Interviewer: A tryptophan sits amid the helices of this site, on a dATP/dGTP pyrophosphohydrolase domain-containing protein from Alphaproteobacteria.

The target sequence is MDLQAHLIRQIVFSRATFGPGERTAGVTDHITKELGEVAKETETGGRVKEWTDVVILGFDGLWRSAEAHLTELQDGRPPTVDQIARRVVWEIVAKQGRNELRTWPDWRTAPADKAIEHVRKPSSEGDRFIGKSLDELAAEVRGIPVDQLVDVHNEGN

The starting minibinder, 63 residues long, is MSIIYSAKELEKALFEFIDLARKKYSNDEVIKTINALDNAADKGVSLNDIVDIIFLLKKELRQ

Predicted complex (target, then binder):
Amino acid sequence: MDLQAHLIRQIVFSRATFGPGERTAGVTDHITKELGEVAKETETGGRVKEWTDVVILGFDGLWRSAEAHLTELQDGRPPTVDQIARRVVWEIVAKQGRNELRTWPDWRTAPADKAIEHVRKPSSEGDRFIGKSLDELAAEVRGIPVDQLVDVHNEGN
Amino acid sequence: MSIIYSAKELEKALFEFIDLARKKYSNDEVIKTINALDNAADKGVSLNDIVDIIFLLKKELRQ
């Protein structure tokens, strides 16, 4: 089973059982309670089970917000469950990819009871995509010559 | 009509791109490219188009 297939299964179950809508207040309230259960649990096996509840609730909040966002992008037309699940996976893997590339402080020197945050570097205004701008990449996907894209941008200014 | 890519294909395309790109570019440049793809998705570019963009980036890295 892959993550997309699992998320489809969860979306169908959760919508039928807990109703439609973003439910952000209810989901965050439930996550807060489950984080309390994680903190109280003294056995490793029990902590695995409590963390599992947090993960399931995190997926629930994520697919609900992804649905809302995709609906806005589609002028009020609801996305399919497949579209929601693919967007959820994109959000996870894109964040994982960025986190793997970031510089992190040495965990051995960080406080054990505080979140470890990545090292932030000032970005310059000149930071760019690898070899191309977003507009150039979009033009290549659509088959528009790069020089025509530049002319369109200048005309639109 | 474009091919509809699965989430597995999207994940594979992204991490293969990252592996290729970090051989030639700084981590910050690769992060910025991923951020740009994510911003495009946030503004309504389809995930199929995102994968096609990733394939174009990979093709350019092999040159």
């Amino acid at each position: 089973m892959d993550l997309q297939a699992h998320l489809i299964r969860q979306i169908v179950f959760s919508r039928a059982t807990f109703g439609p809508g973003e439910r952000t207040a209810g989901v965050t309230d439930h996550i807060t309670k489950e984080l309390g259960e994680v903190a109280k649990e003294t056995e490793t096996g029990g902590r695995v089970k409590e963390w599992t509840d947090v993960v399931i609730l995190g997926f629930d909040g994520l697919w609900r917000s992804a649905e809302a966002h995709l609906t806005e992008l589609q002028d009020g037309r609801p996305p399919t469950v497949d579209q929601i699940a693919r967007r959820v996976v994109w959000e996870i893997v894109a964040k994982q990819g960025r986190n793997e590339l970031r510089t992190w402080p040495d965990w051995r020197t960080a406080p054990a009871d505080k979140a470890i945050e990545h090292v932030r570097k000032p970005s310059s205004e000149g930071d760019r995509f690898i070899g191309k701008s977003l507009d150039e990449l979009a033009a290549e996907v659509r088959g528009i010559p790069v020089d025509q894209l530049v002319d369109v941008h200048n005309e639109g200014n | 009509m474009s091919i509809i890519y699965s989430a597995k294909e999207l994940e594979k395309a992204l991490f293969e791109f990252i592996d290729l790109a970090r051989k030639k570019y700084s981590n910050d440049e690769v992060i910025k490219t991923i951020n740009a793809l994510d911003n495009a998705a946030d503004k309504g570019v389809s995930l199929n188009d995102i994968v096609d963009i990733i394939f174009l980036l990979k093709k350019e890295l092999r040159q």

What meets that tryptophan?

Designer: The binder's L10, L37, D38, L47 and I50 surround the target's W90. Both the structures and the binding outcomes here are computed, not measured. Mutations are the binder's, the partners they touch are the target's, and a variant is kept only if it beats the running best.

Interviewer: L10 rests on W90. Is L10I better, worse or a tie?

Designer: Better, by prediction, so it becomes the running best. I10 keeps W90 and adds R86, perhaps because its earlier branching fills the space between them.

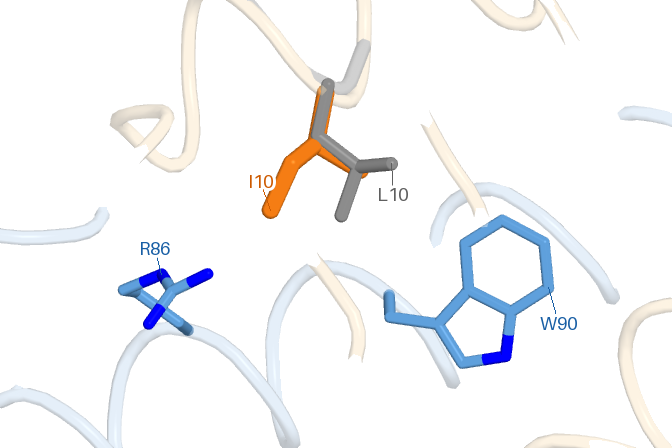
L10I beside R86 and W90, with the old side chain gray, the new one orange and target residues blue. The close-ups each come from a single predicted structure, whose polar contacts are dashed; the text follows the consensus of the predictions, so the two can differ.

Interviewer: N27 hydrogen-bonds to L101's backbone, and D49 forms a salt bridge with R142. How does N27A with D49F change affinity?

Designer: It is predicted to lower it. F49 lies against A138, V141, R142 and V152, but both polar links vanish, and the added packing may not repay them.

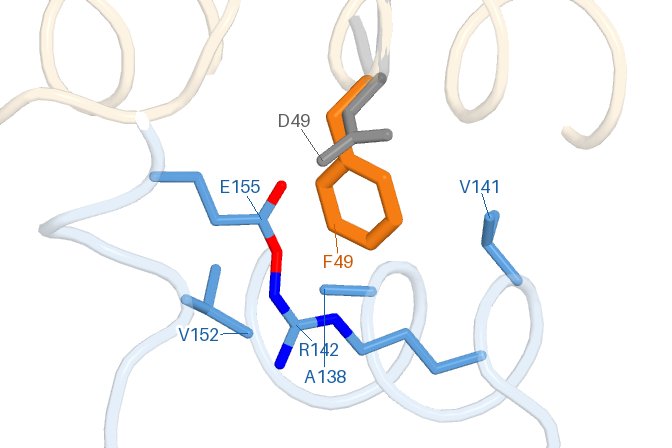
D49F among A138, V141, R142 and V152.

Interviewer: D38 hydrogen-bonds to W90 and pairs with R98, near the like-charged E91. Does D38S gain or lose affinity?

Designer: Neither, in the model. S38 hydrogen-bonds to R98, while binder N35 stops doing so. Relief from E91's repulsion may offset the lost bonds.

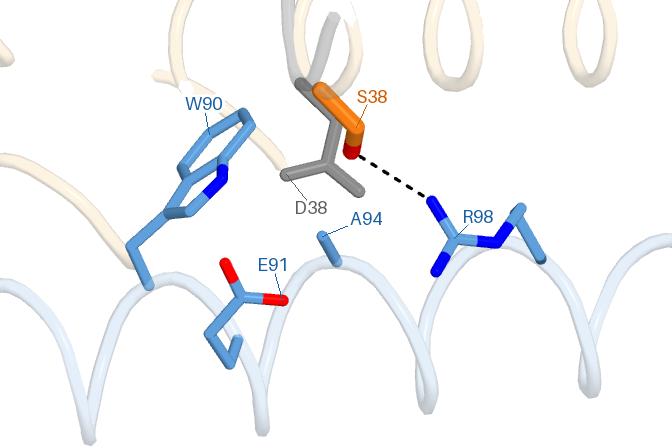
D38S near W90, E91 and R98.

Interviewer: Would N27W, replacing that hydrogen-bonding asparagine beside L101, compromise the hold?

Designer: Yes, severely, the prediction says. W27 still touches L101 but loses the hydrogen bond, and its large ring probably suits this spot poorly.

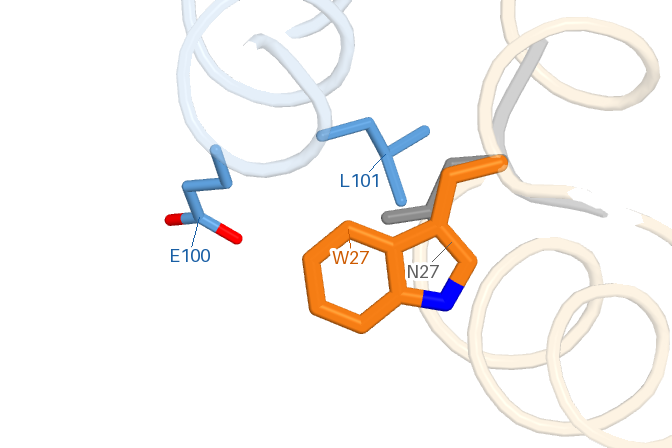
N27W beside E100 and L101.

Interviewer: N48 has no lasting target contact. Does N48V weaken or strengthen binding?

Designer: It weakens predicted binding. V48 finds no partner either, and binder I10 leaves W90. The effect seems indirect, and the contacts don't settle its cause.

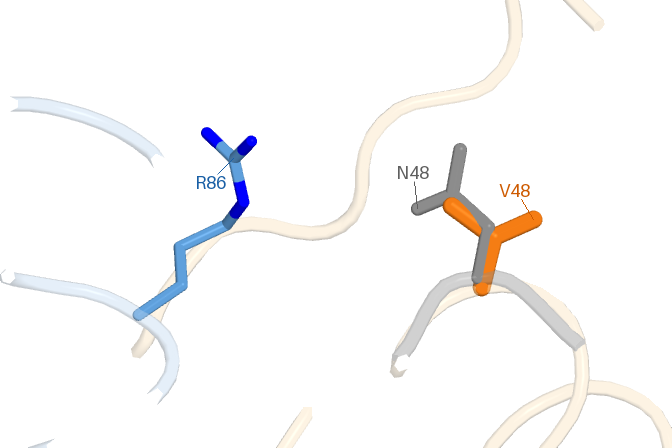
N48V with R86.

Interviewer: L14 touches V93 and A94, and Y25 touches I130. Do L14F and Y25D push affinity up or down?

Designer: Far down, as modelled. F14 adds W90 and G97, but D25 abandons I130 and binder I10 loses W90. Crowding by the new ring or loss of the tyrosine could be responsible.

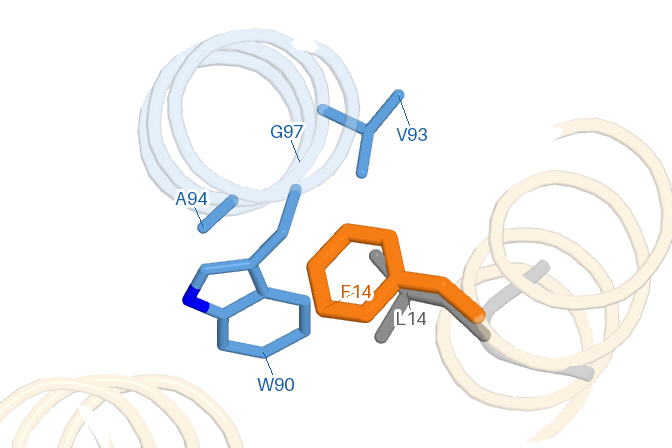
L14F among W90, V93, A94 and G97.

Interviewer: D49 pairs with R142, and I54 grazes W90. How would you tag D49E with I54T?

Designer: Much worse in prediction. E49 keeps the salt bridge but not the packing on R142, and T54 loses touch. A polar threonine may disturb the binder's hydrophobic packing, though I can't separate the mutations.

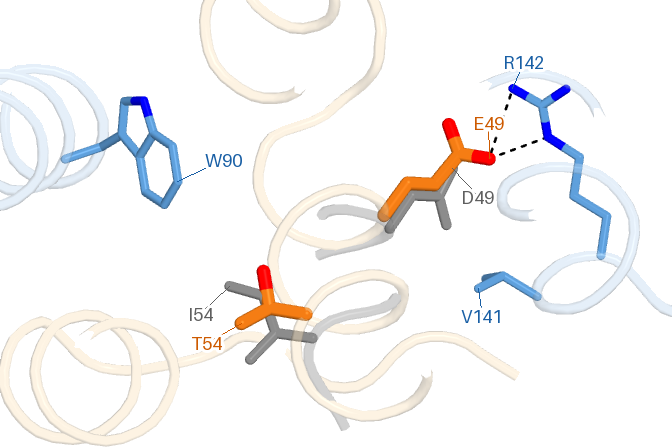
D49E and I54T with W90, V141 and R142.

Interviewer: F15 covers V93, Q96 and G97, while K43 brushes L73 and V152. What do F15A and K43R do to affinity?

Designer: They leave predicted affinity about unchanged. A15 loses those contacts, and R43 forms a salt bridge with D135. Either the ring matters little or the bridge compensates.

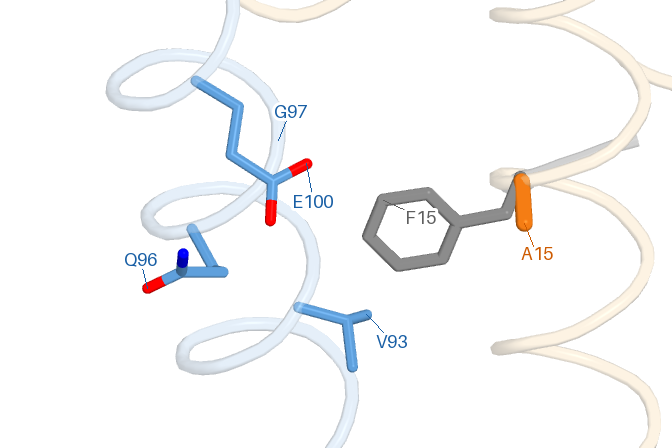
F15A opposite V93, Q96 and G97.

Interviewer: Y25 leans on I130, and N27 bonds to L101. Is Y25A with N27S a gain or a loss?

Designer: A predicted loss. S27 preserves the backbone hydrogen bond, whereas A25 no longer reaches I130. That suggests the tyrosine's packing matters, without isolating it.

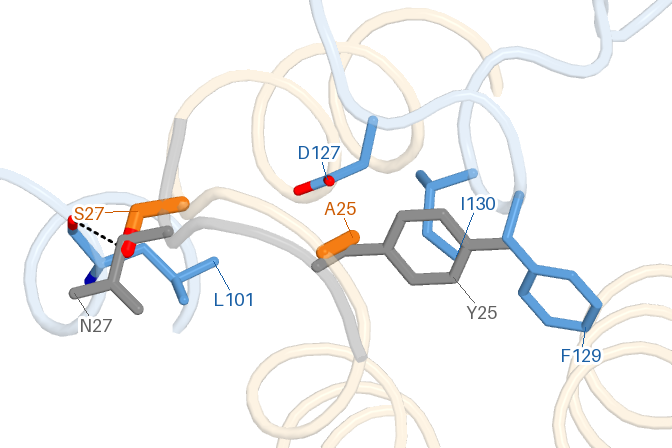
Y25A and N27S near L101, F129 and I130.

Interviewer: Would F15Y, altering the ring over V93, Q96 and G97, loosen the hold?

Designer: Unlikely; the modelled hold is about the same. Y15 retains only V93, so the contacts with Q96 and G97 look dispensable.

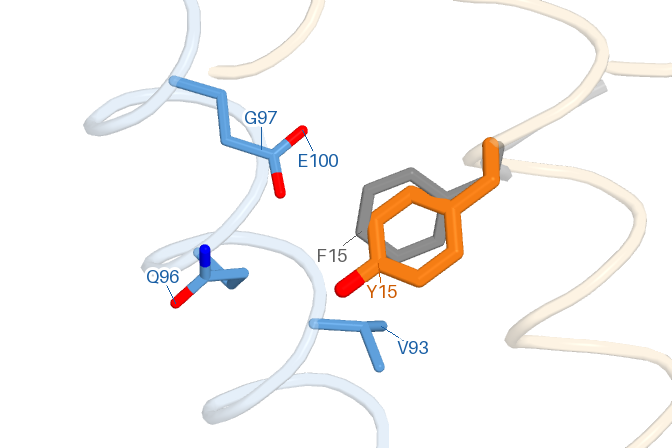
F15Y near V93, Q96 and G97.

Interviewer: E11 lies on V93, and G44 skims L73. Do E11I and G44I strengthen or weaken binding?

Designer: They weaken it greatly, by prediction. I11 adds V89 and I44 only grazes L73 and R142, while binder I10 loses W90. The loop may need glycine's backbone freedom, though either mutation could be the cause.

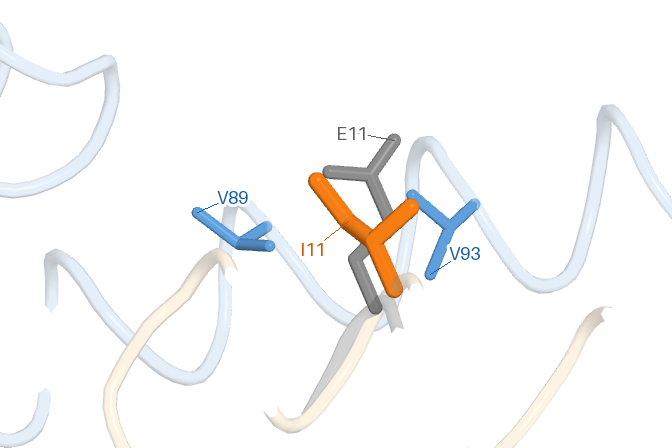
E11I against V89 and V93.

Interviewer: A41 and D42 make backbone hydrogen bonds with R87 and H69, respectively, and D42 also pairs with R87, near E91. Up or down for A41E with D42E?

Designer: Steeply down, computationally. E41 meets L73 and pairs with R87, but E42 merely brushes L73. The binder shifts, and its D49 parts from R142. Extra negative charge near E91 may contribute.

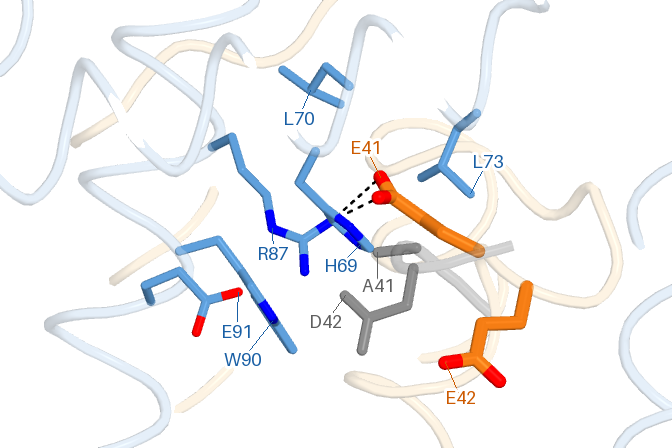
A41E and D42E around H69, L73, R87 and E91.

Interviewer: I10 contacts R86 and W90, and D49 pairs with R142. Better, worse or tied for I10A with D49L?

Designer: Far worse, as predicted. A10 loses both partners, and L49 trades the salt bridge for contact with V141. Both losses plausibly matter.

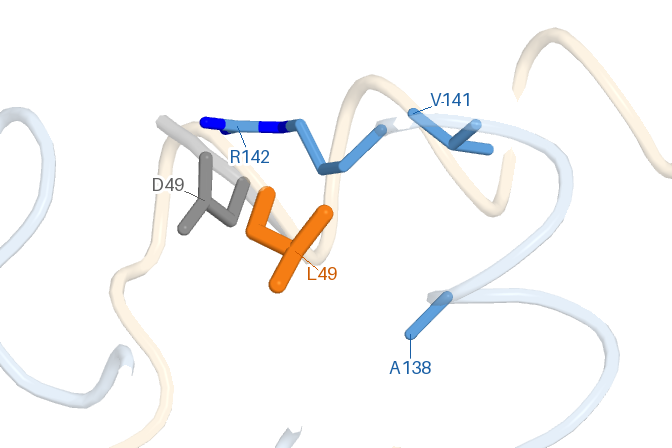
D49L near A138, V141 and R142.

Interviewer: A7 touches Q4 and V89, with a backbone hydrogen bond to Q4, and G44 skims L73. How do A7S and G44S affect affinity?

Designer: Predicted affinity falls sharply. Both serines add hydrogen bonds, to Q4 and R87 respectively, yet binder F15 leaves V93 and I34 leaves A94. Losing the loop glycine is again a suspect, though unproven.

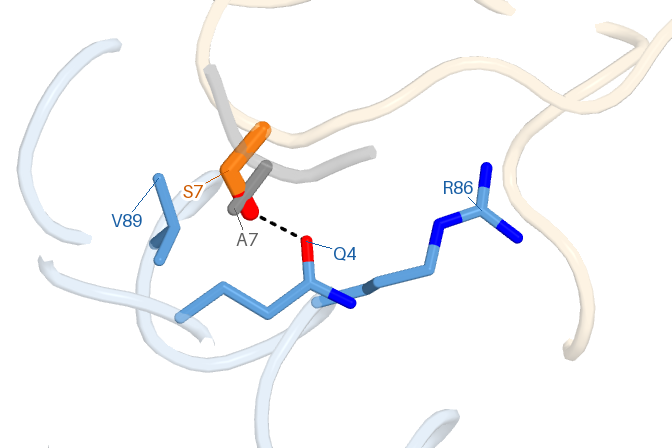
A7S with Q4, R86 and V89.

Interviewer: I18 sits on G97 and L101, and L56 on L137 and V141. Does I18L with L56M gain or lose?

Designer: It loses modelled affinity. L18 keeps its partners, but M56 exchanges its hydrophobic neighbours for E140, probably a poorer match.

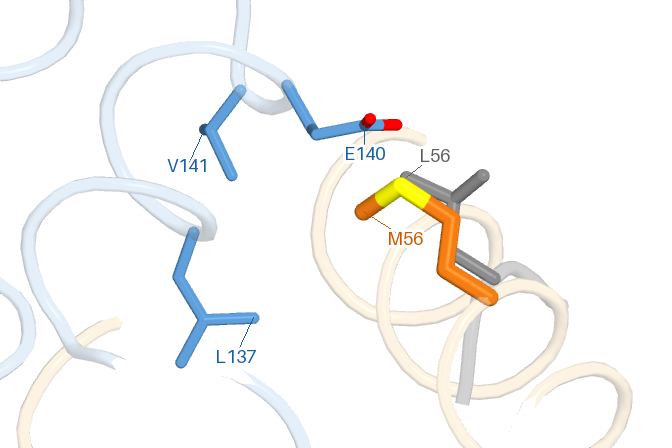
L56M near L137, E140 and V141.

Interviewer: D38 engages W90 and R98, and L57 touches L137. Would D38T with L57Y compromise the hold?

Designer: Yes, the predicted hold slackens. T38 hydrogen-bonds to R98 and Y57 adds I130, but the binder's L56 loses V141 and its D49 loses the salt bridge. Since serine is tolerated at 38, I suspect tyrosine's bulk, though threonine's branching could matter.

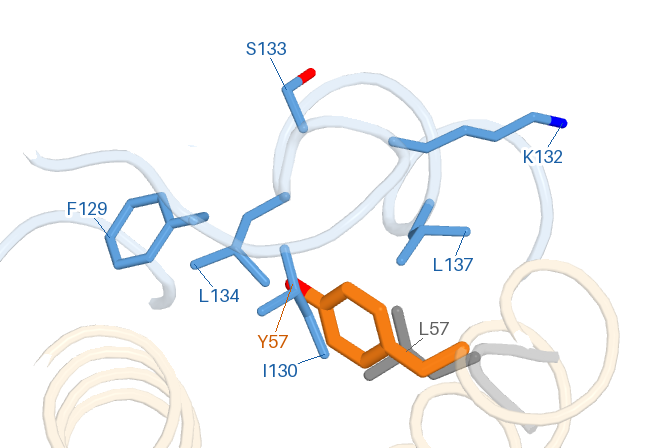
L57Y near I130 and L137.

Interviewer: I31 lies against R98, L101 and R102. Does I31N weaken or strengthen binding?

Designer: Neither; predicted binding is steady. N31 keeps R98 and L101, so a polar residue seems acceptable here. Binder N27 loses its hydrogen bond too, suggesting that bond isn't essential.

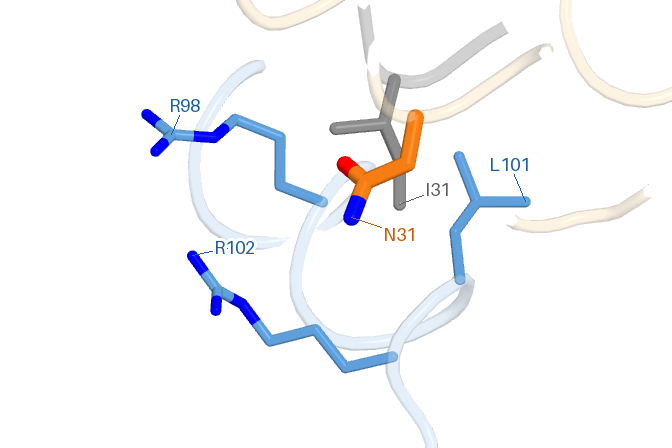
I31N beside R98, L101 and R102.

Interviewer: A7 touches Q4 and V89, and A41's backbone bonds to R87. Which way do A7G and A41L push affinity?

Designer: Up, in the prediction, making this the running best. G7 keeps the backbone bond to Q4 but gives up its packing. L41 settles against R87 and W90, and binder L14 also reaches W90. Fuller burial of the tryptophan is a plausible reason, though neither mutation can take sole credit.

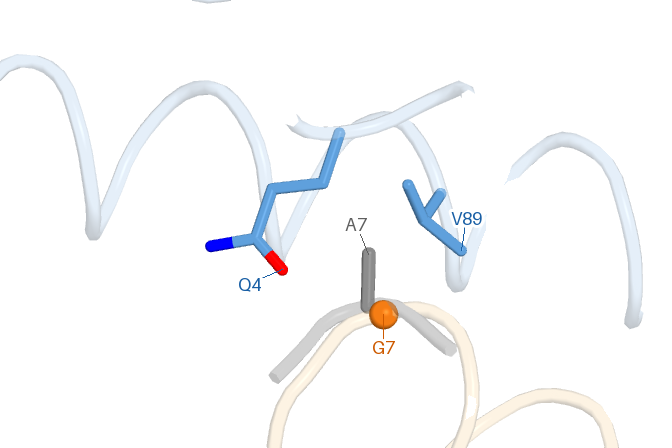
A7G beside Q4 and V89.

Interviewer: K32 touches D127. How would you tag K32D?

Designer: A predicted tie. D32 hydrogen-bonds to S124 instead, and the binder shifts, bringing its T33 onto F129. The new contacts may simply replace the old.

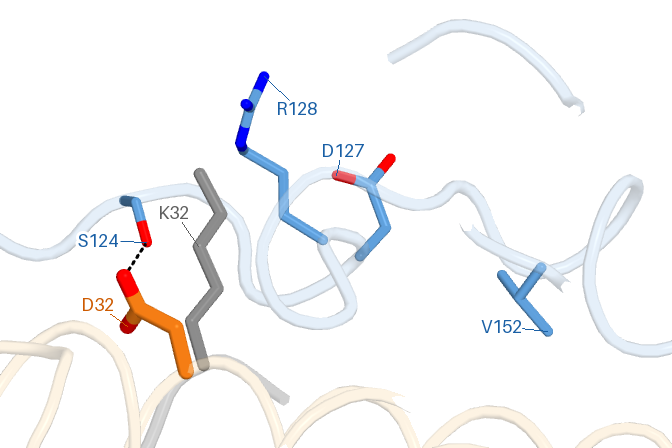
K32D near S124 and D127.

Interviewer: Which design is best overall?

Designer: The one carrying A7G, L10I and A41L, which is predicted to bind better than the start, with a confidently modelled interface.

Its sequence is MSIIYSGKEIEKALFEFIDLARKKYSNDEVIKTINALDNALDKGVSLNDIVDIIFLLKKELRQ

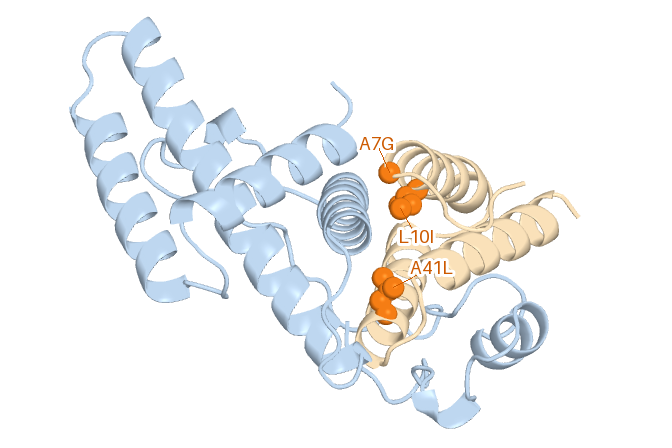
The final complex, with the target pale blue, the binder pale orange and side chains that differ from the start as orange spheres.

Interviewer: What does this target want from a binder?

Designer: The predictions favor medium-sized hydrophobic side chains around the target's W90: the binder's I10, L14, L37, L41, L47, I50 and I54. Isoleucine at 10 is the only gain traced to a single mutation. They also favor keeping the binder's L56 and L57 on the target's L137 and V141 patch, Y25 against I130, and aspartates at 42 and 49, which can pair with R87 and R142. A small residue suits binder position 7 and glycine suits the loop at 44, though these preferences come from paired mutations.

Binder positions 15, 31, 32 and 38 tolerate some change. The predictions disfavor tryptophan at 27, valine at 48 and, less certainly, larger rings at 14 and 57 or glutamates at 41 and 42. Above all, they favor preserving the packing around W90, since new contacts elsewhere often come with weaker predicted binding.